# Fitting a nanobody to a bacterial isomerase

How does a binder grip a surface that mixes charge with grease? This site on an isomerase from Betaproteobacteria spans helices, loops and a stretch of strand, with acidic side chains beside aromatic and aliphatic ones. Covering nonpolar surface is generally favorable, but a polar group that gives up its water needs a partner in return.

All structures and outcomes here come from computation, and none has been measured.

Target sequence: MTSFHTRFDELAEWFETLTPASLQDIATVYAQTATFRDPFNDLRGVASVRQVYQHMFETLVEPRFVIKSKLIESASAFMTWRFLFTIRGKAYVIEGGTHFVLDEQGLIAIHRDYWDAAQELYEKIPVLGAVLRGLRRKLSIPNAQRGDEHS

Starting nanobody (VHH): QLQLQESGPGLVKPSETLSLTCTVSGGFVVSSFWYWGWIRQPPGKGLEWIGHITAQGITNYNPSLENRVTISVDTSKNQFSLKLSSVTAADTAVYYCARERRRRRSGRDGSYRGQGTLVTVSS

Numbering runs sequentially along each chain, not by an antibody scheme. Each round edits the incumbent, the best binder so far.

## The CDR loops and the target helices

Round 1. Does R105P leave the target bound more firmly in the prediction than the starting design does?

Result: No, about as firmly, so the incumbent stays. In CDR3, R105 lies against target E13 and forms a salt bridge with it, whereas proline only grazes that glutamate. This particular charge pair appears dispensable, perhaps because binder R101 also pairs with E13.

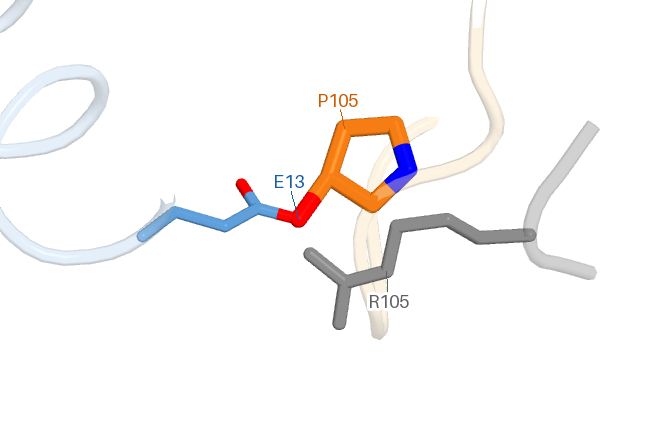
R105P beside target E13, with the old binder laid onto the new pose, the old side chain gray, the new one orange and the target residue blue. Only one of the repeated predictions is pictured each time, with dashes for its possible hydrogen bonds; the text follows the consensus of the predictions, so the two can differ.

Round 2. Does the S32F variant lose or gain predicted affinity?

Result: Neither, and the edit is set aside. S32 in CDR1 hydrogen-bonds to target W14 and T28 and touches D25. Phenylalanine gives up those bonds and rests against W14 and D25, so the added packing may roughly repay the lost polar contacts.

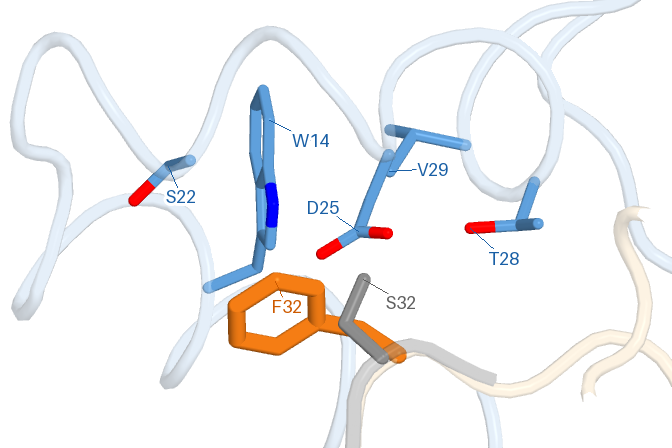
S32F with target W14, S22, D25, T28 and V29.

Round 3. Say we build I58Q into the binder. Gain, loss or no real change in modelled binding?

Result: No real change, and the incumbent stands. Neither isoleucine nor glutamine at this CDR2 position keeps a contact with the target, which probably explains why polarity matters little here.

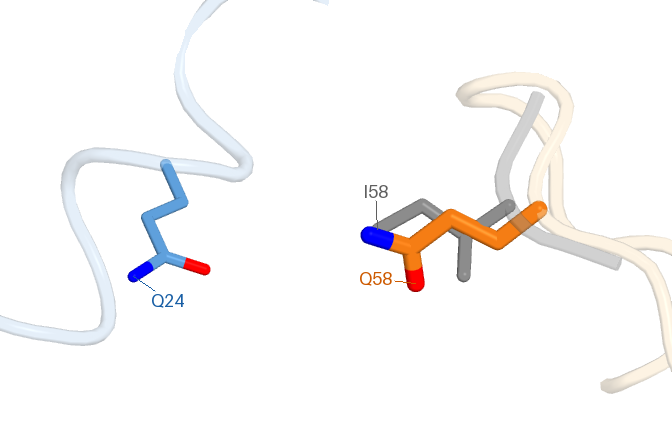
I58Q with target Q24.

Round 4. Is S32A tolerated without loss of predicted affinity?

Result: Yes, predicted affinity even improves, and S32A is carried forward. Alanine still touches target D25 but loses serine's hydrogen bonds to W14 and T28, while binder A55 loses its contact with T28. These losses do not explain the gain. Possibly serine's bonds barely repay the cost of stripping water from its hydroxyl, a cost that alanine avoids without adding bulk.

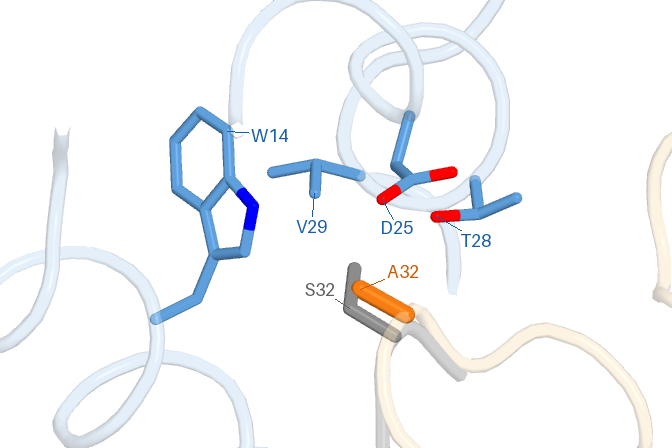
S32A with target W14, D25, T28 and V29.

## The patches around target R7 and T28

Round 5. Does F28S make the computed association less stable?

Result: Yes, it is predicted to be far less stable, and the edit is dropped. F28 in CDR1 nestles against target S3, F4, R7, Q105 and G106, spanning segments far apart in sequence. With serine, the binder cannot be placed reliably on the target. The broad ring probably serves as an anchor that a small polar group cannot replace.

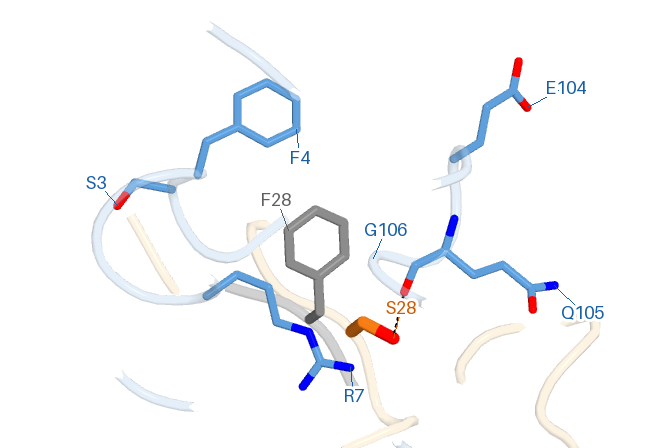
F28S with target S3, F4, R7, E104, Q105 and G106.

Round 6. Is Q56L expected to hold the target more firmly than the incumbent does?

Result: Yes, more firmly by prediction, and the incumbent becomes S32A+Q56L. Before the edit, Q56 in CDR2 hydrogen-bonds to the backbone of target Q24 and touches T28. Leucine gives up that bond and lies against both A27 and T28, whose methyl groups plausibly suit a nonpolar partner.

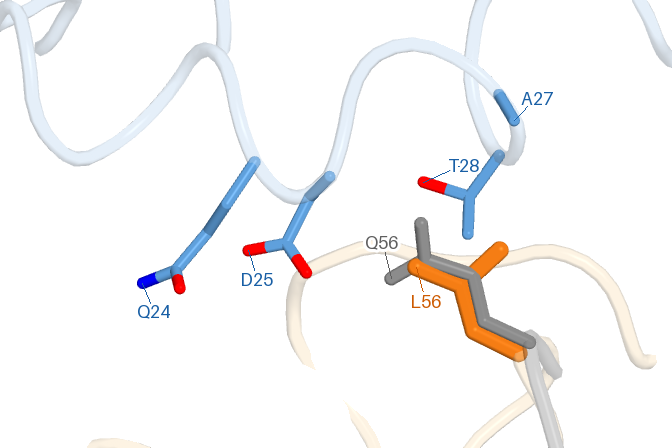
Q56L with target Q24, D25, A27 and T28.

## CDR1 and the far end of CDR3

Round 7. Does the W34R variant gain or lose computed affinity?

Result: It loses affinity in the prediction, so tryptophan stays. W34 in CDR1 donates a hydrogen bond to target E10, which arginine hardly contacts. Binder F33 gains contact with E10, but binder R101 loses its salt bridge to target E13. An opposite charge seems a poor substitute for a well-placed donor on a rigid ring.

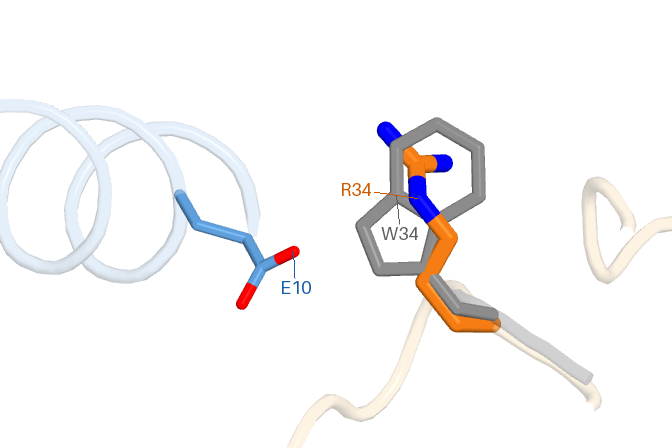
W34R with target E10.

Round 8. Suppose the binder carries D109L. Gain, loss or no real change in predicted binding?

Result: No real change, and the edit is not kept. Neither side chain engages the target steadily from this CDR3 position. A backbone hydrogen bond appears between binder A32 and target T28, without evident benefit.

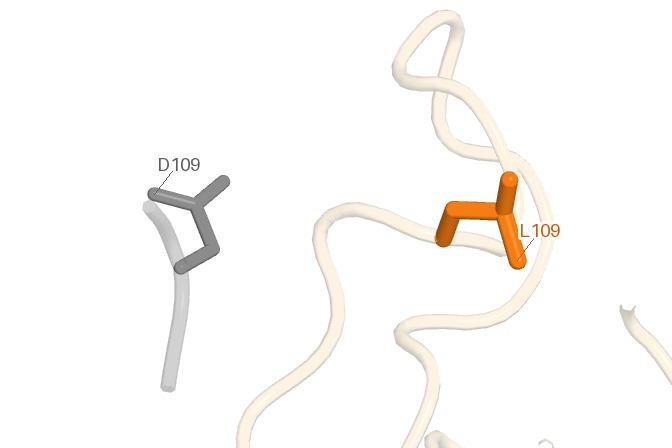
D109L, with the old binder laid onto the new pose and no target residue close enough to draw.

Round 9. Can the binder take V30R without losing modelled affinity?

Result: No, modelled affinity falls sharply, and valine remains. V30 in CDR1 makes a backbone hydrogen bond to target R7 and fits against the strand residues G106 and L107. The arginine variant has no dependable predicted placement. A long, charged chain probably fits this snug spot poorly, and target R7 may also repel it.

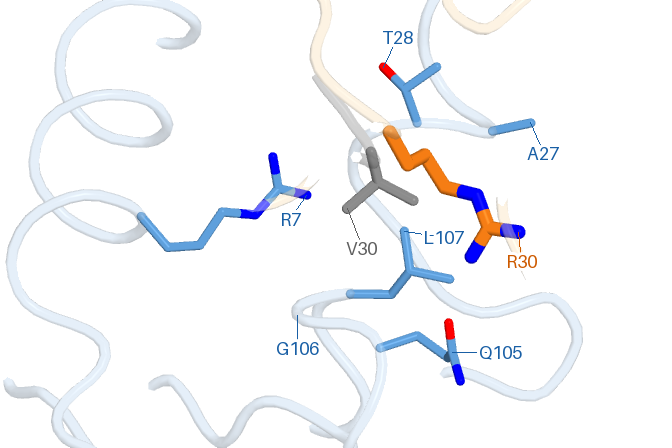
V30R with target R7, A27, T28, Q105, G106 and L107.

Round 10. Does R108G destabilize the predicted complex?

Result: No, computed stability is about the same, and the incumbent is unchanged. R108 in CDR3 has no lasting target contact, and neither does glycine. A positive charge with no partner seems to add little, even against an acidic site.

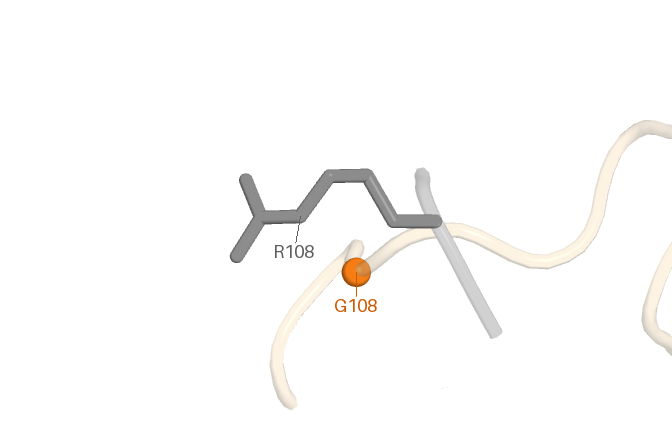
R108G, with the old binder laid onto the new pose and no target residue near enough to show.

## CDR3 and target D25

Round 11. Does R102S give a firmer predicted hold on the target than the incumbent has?

Result: No, the predicted hold is weaker, and the edit is discarded. R102 in CDR3 forms a salt bridge with target D25. Serine, short and neutral, keeps no target contact, which suggests that this charge pair contributes.

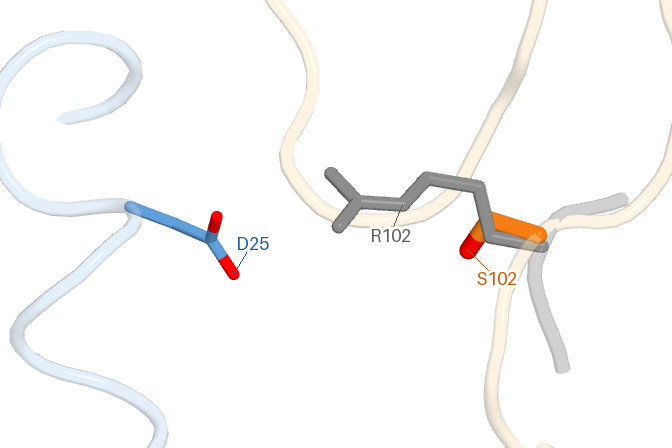
R102S with target D25.

Round 12. Is the R102K variant expected to lose or gain affinity?

Result: Neither, so the incumbent keeps arginine. Lysine preserves the salt bridge to target D25. Taken with the serine variant, this implies that the position needs a positive charge with enough reach, which either basic residue supplies.

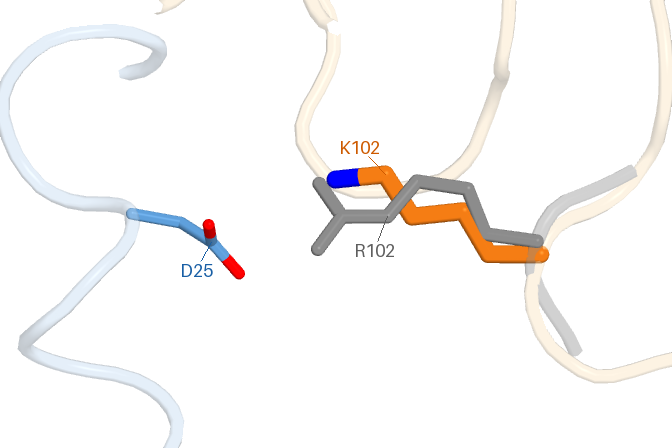
R102K with target D25.

## The CDR2 side

Round 13. Say we introduce L56V. Gain, loss or no real change in computed binding?

Result: Loss, and leucine stays. L56 rests against target A27 and T28, whereas valine only brushes them. Being nonpolar is apparently not enough, since valine is a carbon shorter and seems unable to fill the gap.

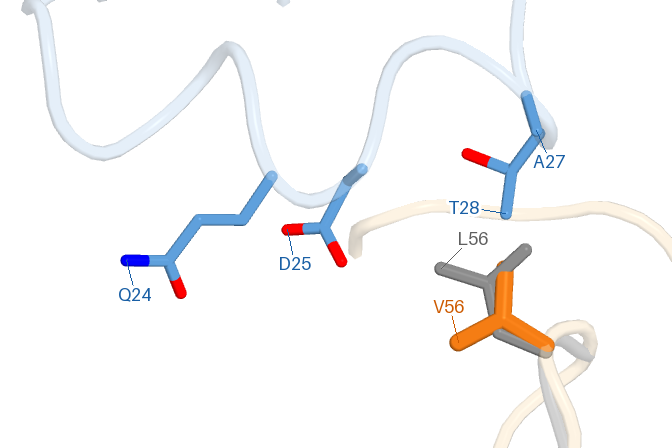
L56V with target Q24, D25, A27 and T28.

Round 14. Is I58S tolerated with no drop in expected affinity?

Result: Yes, predicted affinity is about unchanged, though the edit is not adopted. Like isoleucine and glutamine, serine makes no sustained target contact here. Elsewhere, binder A32 gains a backbone hydrogen bond to target T28, binder F33 meets target E10, and binder R103 forms a salt bridge with target D25. Extra contacts in a model need not mean a better design.

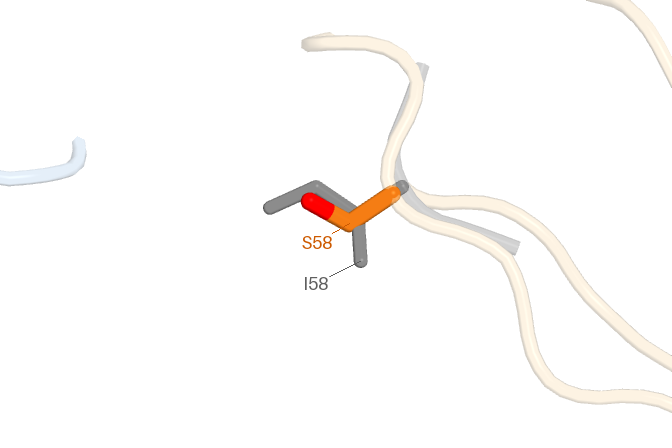
I58S, with no target residue close enough to draw.

## CDR1 and target W14

Round 15. Does A32R make the modelled association less stable?

Result: Yes, far less stable in the model, so alanine remains. A32 touches target D25, while arginine lies against W14 instead, with no salt bridge to D25. Binder F33 gains target E10 but loses W14, binder V30 loses target G106, and binder L56 loses target A27. Because phenylalanine does about as well as serine here, bulk alone is an unlikely cause. Arginine's length and charge together may unsettle its neighbors.

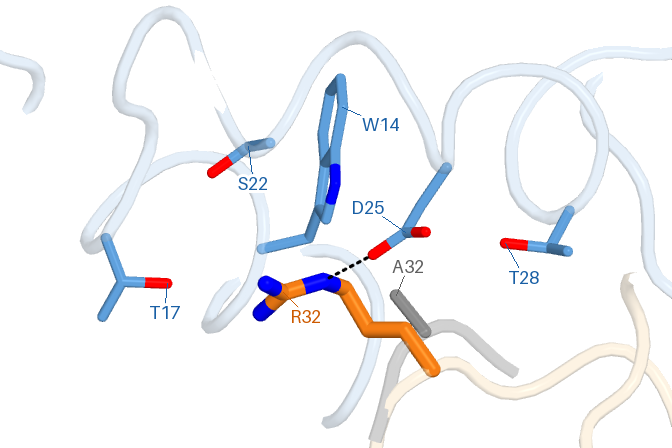
A32R with target W14, T17, S22, D25 and T28.

Round 16. Does F33L leave the target more firmly bound in the prediction?

Result: No, predicted binding is much weaker, and phenylalanine stays. F33 lies against target E13 and W14, and leucine touches both as well as E10. Binder V30 gains target T28 but loses G106, and binder A32 gains target W14. Hydrogen bonds from binder S31 to target E10 and from framework T75 to target Q105 disappear. The flat ring may seat the whole loop in a way that leucine cannot.

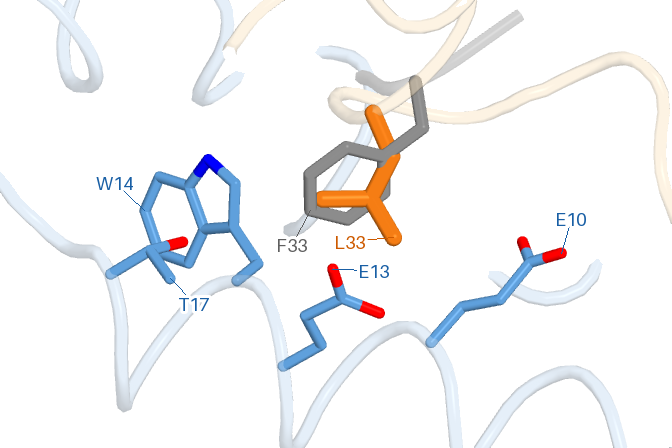
F33L with target E10, E13, W14 and T17.

## The whole interface

The best design overall is S32A+Q56L. It is predicted to bind far better than the start, and its interface is modelled with confidence.

Final sequence: QLQLQESGPGLVKPSETLSLTCTVSGGFVVSAFWYWGWIRQPPGKGLEWIGHITALGITNYNPSLENRVTISVDTSKNQFSLKLSSVTAADTAVYYCARERRRRRSGRDGSYRGQGTLVTVSS

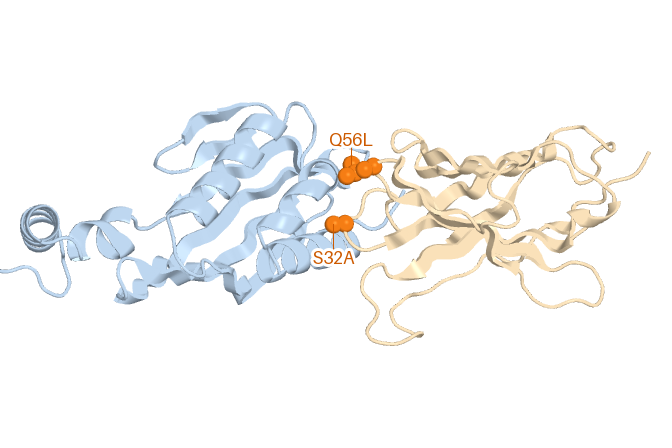
The final complex, with the target pale blue, the binder pale orange and the side chains changed by S32A+Q56L as orange spheres.

The predictions favor an interface built around CDR1. Binder F28 supplies a broad ring for the patch around target F4, R7 and Q105, V30 a compact nonpolar group for target G106 and L107, and F33 an aromatic face for target E13 and W14. Binder S31 and W34 offer hydrogen bonds to target E10. Of the residues tried, small, nonpolar alanine does best at position 32, and leucine, nonpolar and long enough to reach target A27 and T28, does best at 56. Position 102 calls for arginine or lysine opposite target D25. Binder R101 and T75 also make polar contacts, but no edit tests them directly.

The changes tried at binder positions 58, 105, 108 and 109 make little difference. The predictions disfavor giving up the rings at 28 and 33, shortening 56, removing the charge at 102, and placing arginine at 30, 32 or 34, however inviting the acidic surface looks.